Student: The target is a bacterial DUF2188 domain-containing protein: MSLDKYHLSKKGENWQLKKEGNQRATETFEGTKSDAIKESSAHLKKGEGASLRIHKTDGKIQEERTYPRSKDPKSSKG

The starting design is an antibody Fv: VH: QVQLVESGPALVKPTQTLTLTCSFSGFSMSRELVMLSWIRQPPGKALEWLALIDWNDNKYYSSSLKTRLTISKDTSKSQVVLTMTNMDPVDTATYYCARARKVIFSNSYILYLWGRGTLVTVSS VL: QPVLTQPPSASGTPGQRVTISCSGSSSNIGRNAVSWYQQVPGTAPKLLIYGDSLRHSGVPDRFSGSKSATSASLAISGLQSEDEADYYCAALDSSSPLELVFGGGTKLTVL

Here is the predicted structure of the unmutated complex.
């Protein structure tokens, strides 16, 4: 019904992607913030609808992106 | 600033053991998810992956060369070492150290930062 | 012999679009994401494309990647003289843990 909500935030020297309501990160990412955003966006665009809240290094929300349910048959590719 | 520097260049005789050191700066091998890899390229030929070591000291080797390869790390010296036994003239190549990372939501990694490479020549 | 198959050469004139193919199998490209590396002669390779179609930081958007089944393609639009280089595709091969396999490389000449 509602979109899955994700947070991308700094954790130590790495970044973590965490679904809202979960205590454990969905993914932990060693690369840059830009790379983490890029990879998270590519995955979420293919899915059933999601929002991504992107945090600054100080923890404050910088940006939110919304990815509606994919209409592209390519989402079945994996 | 992150840097990777391979030791050498080296001249090695057939049957000898090659030892290459990748000295790095700007990061620690104890940092979670950090991985380093060795790749080689014979003159005028394709890239060939050799080995990878991760922060947790897991080690992975080319299936065709694994009996000749050993990879290790010394976190305190910021070094990763590759040893390759029984060198032969066909092993003449430029050898690269590269920093790797996994790509999230995929079963893959990428080599996103490469050293300058070092020439290893094997001749009698 | 390289596990992934690429044409040994490609060419184009400035401003044209060129494509470089990469053919693999179900154990590598069919199952795992493709990356592309650029190597200017005399230099180390550098990452260009990964995750089938994502550009590494600093890579111009005239470079694009795609994948279908067990084949991948690198496209370069608006070809420029500095694009003259060797290009390698790569993917994990699932027959061995974390084993990375490369294509044979394609030498791109800008006429």

How does it sit?

Tutor: With each chain numbered sequentially, VH CDR-H1 meets target Glu13, Asn14 and residues 28 to 30. CDR-H3 reaches from the target's Glu27–Glu30 loop to the helix carrying Asp35, Glu39 and His43, which VL also touches. All structures and outcomes here are model predictions, and experiments might disagree.

Student: What does VL Leu54Thr do? This CDR-L2 leucine rests against target Lys38 and Glu39.

Tutor: Predicted affinity is lower. Threonine only grazes Lys38, probably being too short to cover the hydrocarbon stems of those side chains.

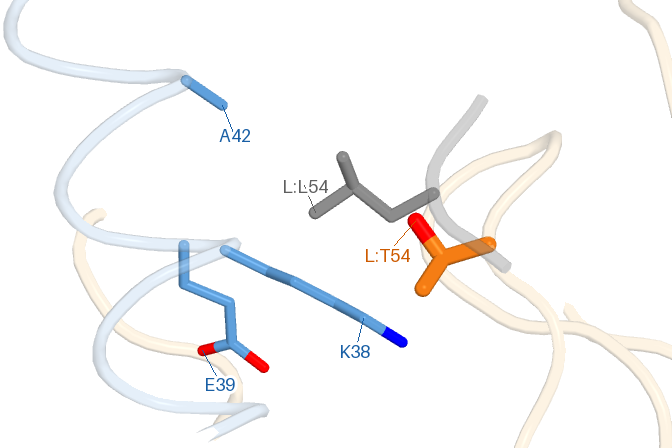
VL Leu54Thr near target Lys38, Glu39 and Ala42, with the old side chain gray, the new orange and the target blue. These views use one predicted model apiece and draw its polar contacts as dashes; the text counts only contacts that most of the models share.

Student: And VL Arg55Lys, where the backbone hydrogen-bonds to target Lys38?

Tutor: Predicted affinity is about the same. The bond persists, as expected when the main chain makes it.

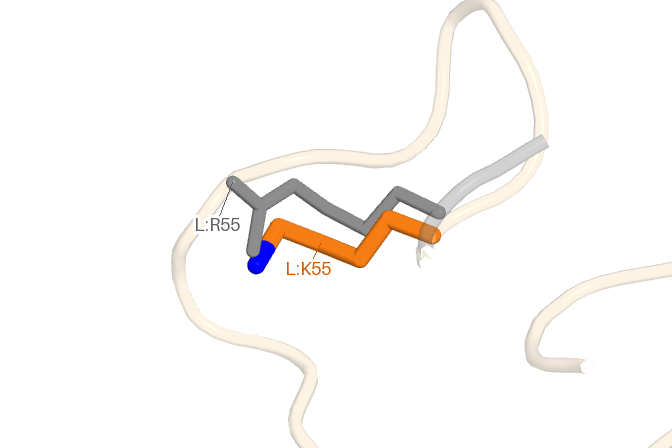
VL Arg55Lys, with no target residue close enough to draw.

Student: In CDR-H3, VH Arg101 lies against target Phe29 and forms salt bridges with Asp35 and Glu39. What about Arg101Glu?

Tutor: That is computed to be strongly unfavorable, with no reliable binding pose. A negative charge facing those carboxylates likely turns attraction into repulsion.

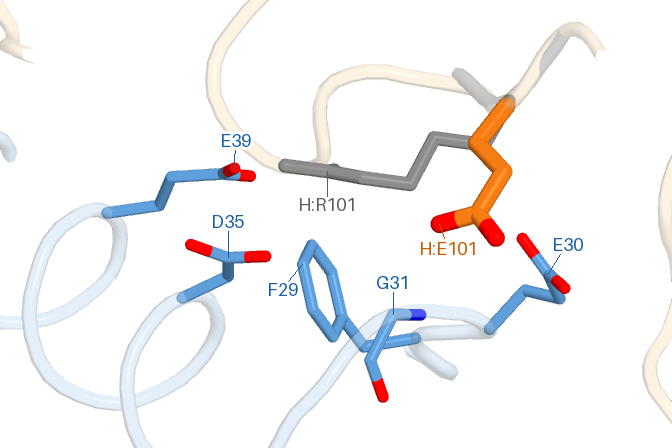
VH Arg101Glu, overlaid on the earlier pose, near target Phe29, Asp35 and Glu39.

Student: VH Arg99Glu + Phe105Gln? Arg99 pairs with target Glu30, while Phe105 touches Leu17, Thr26, Glu27 and His43.

Tutor: Predicted affinity is far lower, and the placement is uncertain. Repulsion from Glu30 is plausible, but the two mutations cannot be separated.

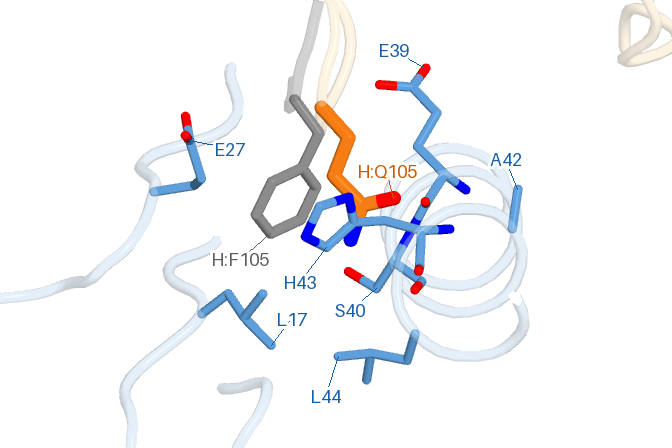
VH Phe105Gln, overlaid on the earlier pose, near target Leu17, Glu27 and His43.

Student: How does VH Arg101Gln + Ile104Phe fare? Arg101 has its salt bridges, and Ile104 nestles against target Glu27, Phe29 and Glu39, its backbone bonding to Glu39.

Tutor: The mutant is computed to be very unfavorable and has no dependable pose. Glutamine lacks the charge, and phenylalanine may crowd the isoleucine's site.

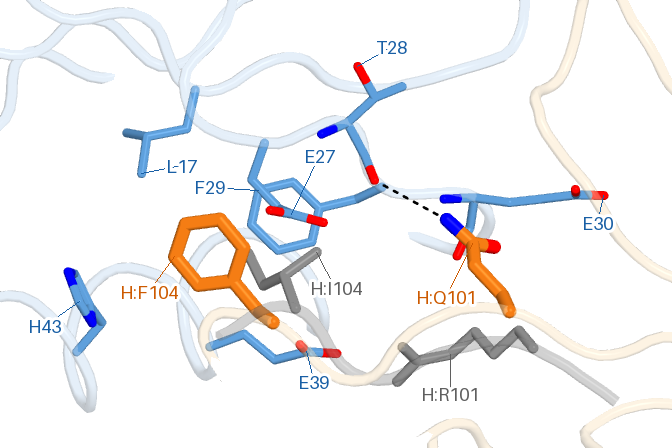
VH Arg101Gln + Ile104Phe near target Glu27, Phe29 and Glu39.

Student: What of VH Phe105Met + Leu111Ile? Phe105 lies by target Leu17 and His43, whereas Leu111 has no lasting contact.

Tutor: Predicted affinity hardly changes. Methionine retains Leu17, Glu27 and His43, and Ile111 stays off the target, so the aromatic ring seems dispensable.

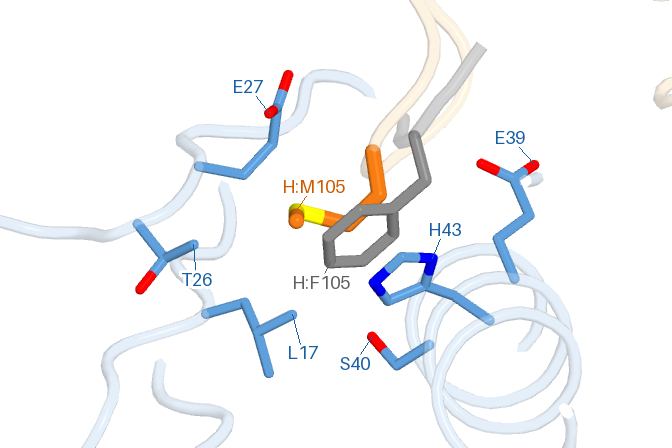
VH Phe105Met near target Leu17, Glu27 and His43.

Student: Consider VH Tyr112Phe + VL Ala33Asn. The CDR-H3 tyrosine hydrogen-bonds to target Glu30, and the CDR-L1 alanine makes no steady contact.

Tutor: Predicted affinity is higher, making this the running best. Phe112 merely brushes Glu30, Asn33 has no regular partner, and VH Ile104 gains contact with target Ala36. The loop may settle differently, but the contacts don't clearly explain the gain or assign it to either mutation.

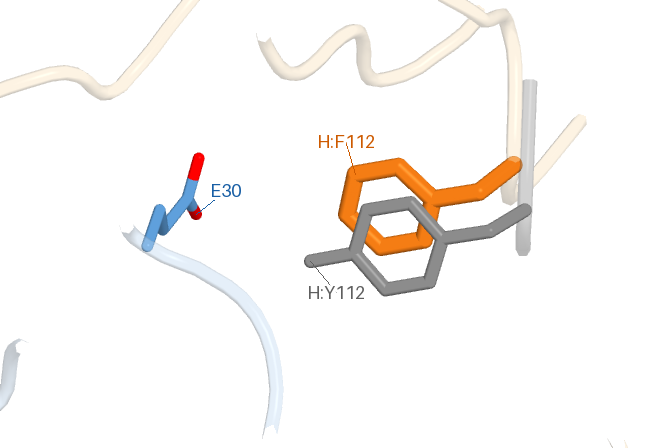
VH Tyr112Phe beside target Glu30.

Student: On that background, VH Phe105His + VL Tyr50His? Phe105 now touches target Leu17, Glu27, Ser40 and His43. Tyr50, in the framework, leans on Lys38 and Glu39 and hydrogen-bonds to Glu39.

Tutor: This is computed to be highly unfavorable, leaving the pose unresolved. Histidine may not reach Glu39 as tyrosine does, though either mutation could be responsible.

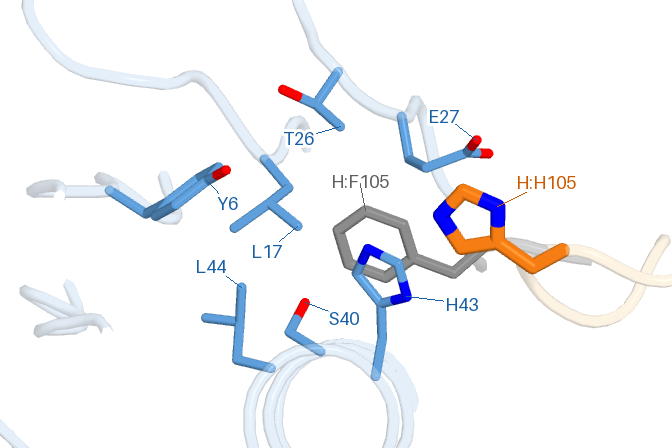
VH Phe105His near target Leu17, Ser40 and His43.

Student: VH Ile104Tyr + Phe105Thr changes the residues against target Phe29 and Ala36, and against Leu17 and His43. What happens?

Tutor: Predicted affinity is much lower, without a credible pose. A bulky ring at 104 may again fit poorly, but threonine's share is unknown.

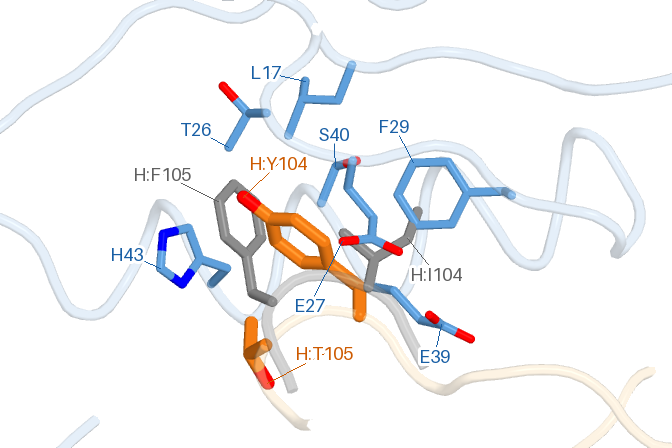
VH Ile104Tyr + Phe105Thr near target Leu17, Phe29 and Glu39.

Student: And VH Arg31Thr + VL Tyr50Leu? Tyr50 bonds to target Glu39. Arg31, in CDR-H1, forms a salt bridge with Glu13 and hydrogen-bonds to Asn14 and the Glu13 and Glu30 backbones.

Tutor: The pair is computed to be severely unfavorable, and no clear complex emerges. It probably removes polar anchors at both ends of the interface.

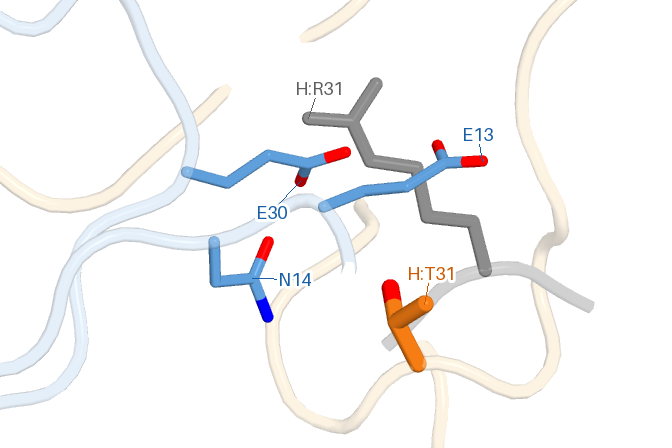
VH Arg31Thr near target Glu13, Asn14 and Glu30.

Student: What about VH Arg99Leu + VL Leu54Glu? Arg99 pairs with target Glu30, and Leu54 now sits against Glu39 and Ala42.

Tutor: Far lower predicted affinity results, with the pose in doubt. Both mutations make the binder more negative opposite acidic residues, a likely mismatch.

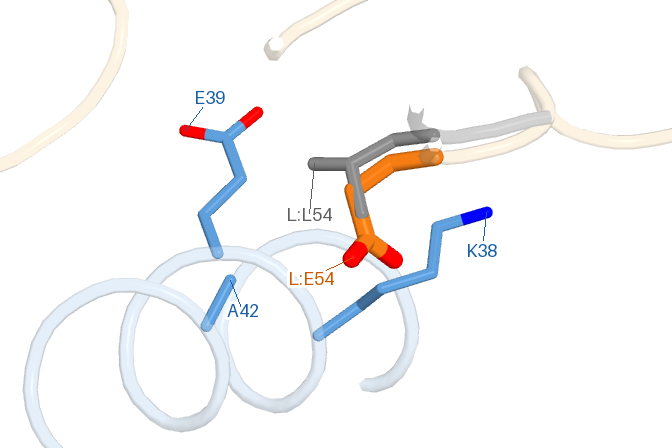
VL Leu54Glu near target Lys38, Glu39 and Ala42.

Student: VH Ile104Gln + VL Tyr50Asn, where both original residues contact target Glu39?

Tutor: It is computed to be strongly unfavorable and cannot be placed reliably. Glutamine may suit the nonpolar patch at Phe29 and Ala36 poorly, and asparagine may fall short of Glu39.

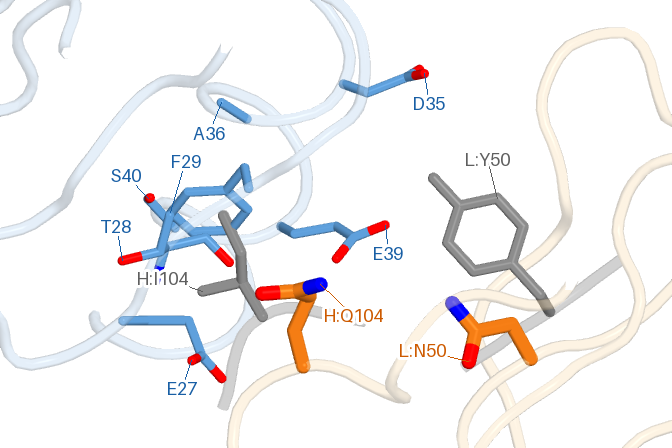
VH Ile104Gln + VL Tyr50Asn near target Phe29, Ala36 and Glu39.

Student: How about VH Arg101Leu + VL Ser57Asn? Arg101 bridges target Asp35 and Glu39, while Ser57 in CDR-L2 just skims Lys38.

Tutor: Predicted affinity is far lower, with no trustworthy pose. Every replacement of Arg101 has removed its charge with this result, so I suspect the lost salt bridges.

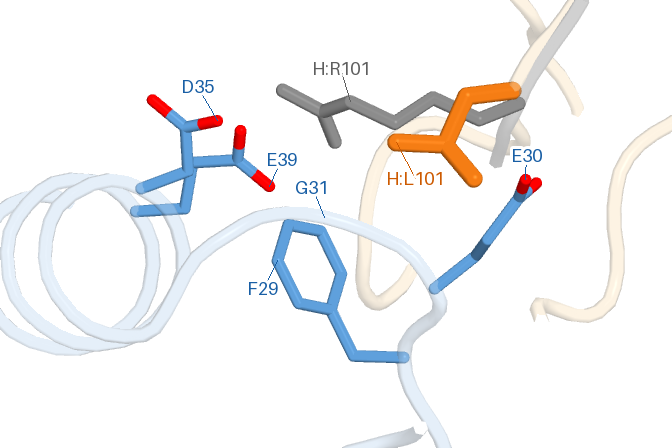
VH Arg101Leu, overlaid on the earlier pose, near target Phe29, Asp35 and Glu39.

Student: Take VH Val34Arg + VL Tyr50Phe. The CDR-H1 valine grazes target Glu30, and the tyrosine hydrogen-bonds to Glu39.

Tutor: The mutant is computed to be unfavorable. Arg34 forms salt bridges with Glu13 and Glu30 and bonds to Asn14, but VH Arg31 and Glu32 lose their Asn14 bonds. Phe50 touches Asp35 and Glu39 without a hydrogen bond, while VL His56 and Ser57 gain bonds to Asp35. The new interactions seem to displace old ones rather than add to them.

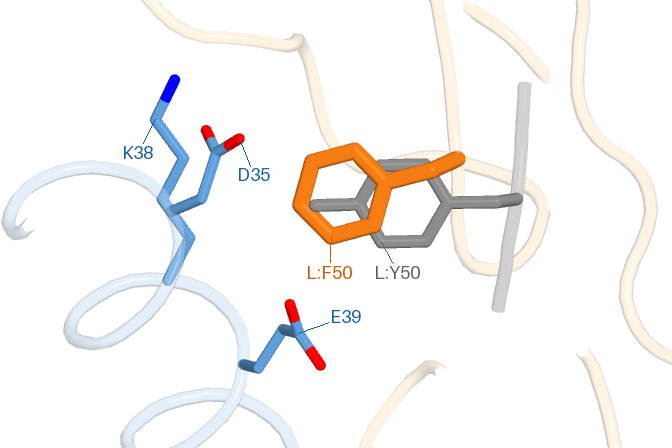
VL Tyr50Phe near target Asp35, Lys38 and Glu39.

Student: VH Arg31Tyr + Lys102Ser? In the running best, these form salt bridges with target Glu13 and Glu27, respectively.

Tutor: Predicted affinity is lower. Tyrosine rests against Glu13 without arginine's polar bonds, and serine loses steady contact. Giving up positive charge on this acidic surface is the likely cost.

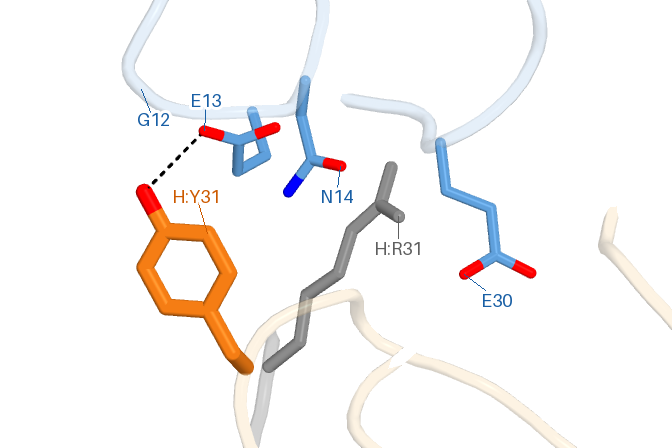
VH Arg31Tyr near target Glu13, Asn14 and Glu30.

Student: What does VH Leu33Gly + Phe105Gly do? Leu33 in CDR-H1 covers target Thr28 and Phe29. Phe105 has its Leu17 and His43 contacts and a backbone bond to Glu27.

Tutor: It is computed to be favorable and becomes the running best. The glycines only brush Glu30 and His43, respectively, but VH Glu32 gains hydrogen bonds to target Thr28, and Arg31 now lies against Glu30. Less bulk or more flexibility may let the loops seat better, though neither glycine is isolated.

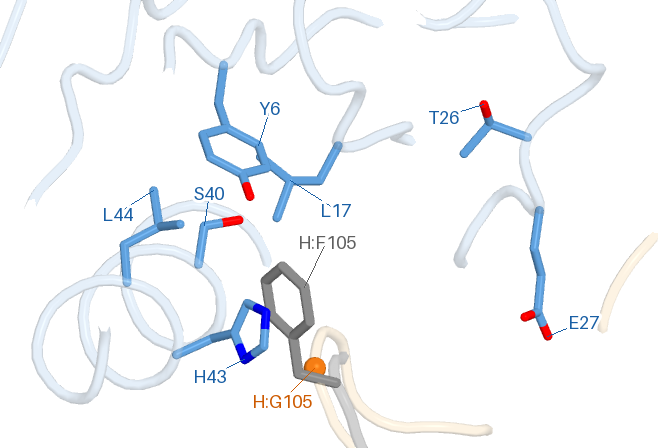
VH Phe105Gly near target Leu17, Glu27 and His43.

Student: And VH Val103Phe, where the CDR-H3 valine touches target Glu39?

Tutor: Predicted affinity is higher, so it carries forward. Phenylalanine keeps that contact, and neighboring Ile104 regains packing against Glu39. The ring probably covers more of the glutamate's stem.

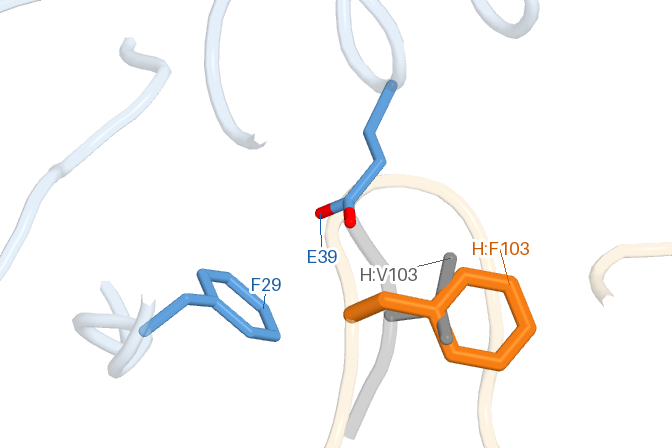
VH Val103Phe near target Phe29 and Glu39.

Student: Which design is best overall?

Tutor: That one, combining VH Leu33Gly + Val103Phe + Phe105Gly + Tyr112Phe with VL Ala33Asn. Its predicted affinity is far higher than at the start, and its interface is confidently modelled: VH: QVQLVESGPALVKPTQTLTLTCSFSGFSMSREGVMLSWIRQPPGKALEWLALIDWNDNKYYSSSLKTRLTISKDTSKSQVVLTMTNMDPVDTATYYCARARKFIGSNSYILFLWGRGTLVTVSS VL: QPVLTQPPSASGTPGQRVTISCSGSSSNIGRNNVSWYQQVPGTAPKLLIYGDSLRHSGVPDRFSGSKSATSASLAISGLQSEDEADYYCAALDSSSPLELVFGGGTKLTVL

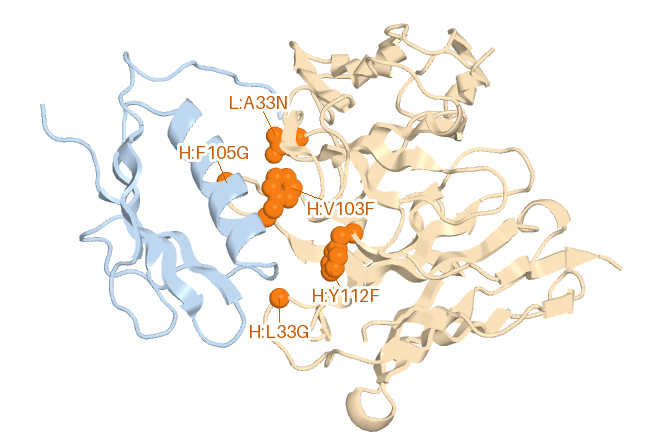
The final complex, with the target pale blue, the binder pale orange and side chains changed from the start as orange spheres.

Student: So what does this target want?

Tutor: The predictions favor positive charge facing its acidic residues: VH Arg31 at Glu13, Arg99 at Glu30 and, most clearly, Arg101 at Asp35 and Glu39. They also favor nonpolar packing around target Phe29 and the helix, from VH Phe103, the branched VH Ile104 and VL Leu54, with VL Tyr50 hydrogen-bonding to Glu39. VH 33 and 105 can be glycine together, and VL 55 accepts lysine.

They argue against neutralizing or reversing those arginines, shortening VL Leu54, or assuming that extra salt bridges help. Replacing VL Tyr50, or making VH Ile104 aromatic or polar, also looks risky, although that evidence, like that for Arg31 and Arg99, comes only from paired mutations.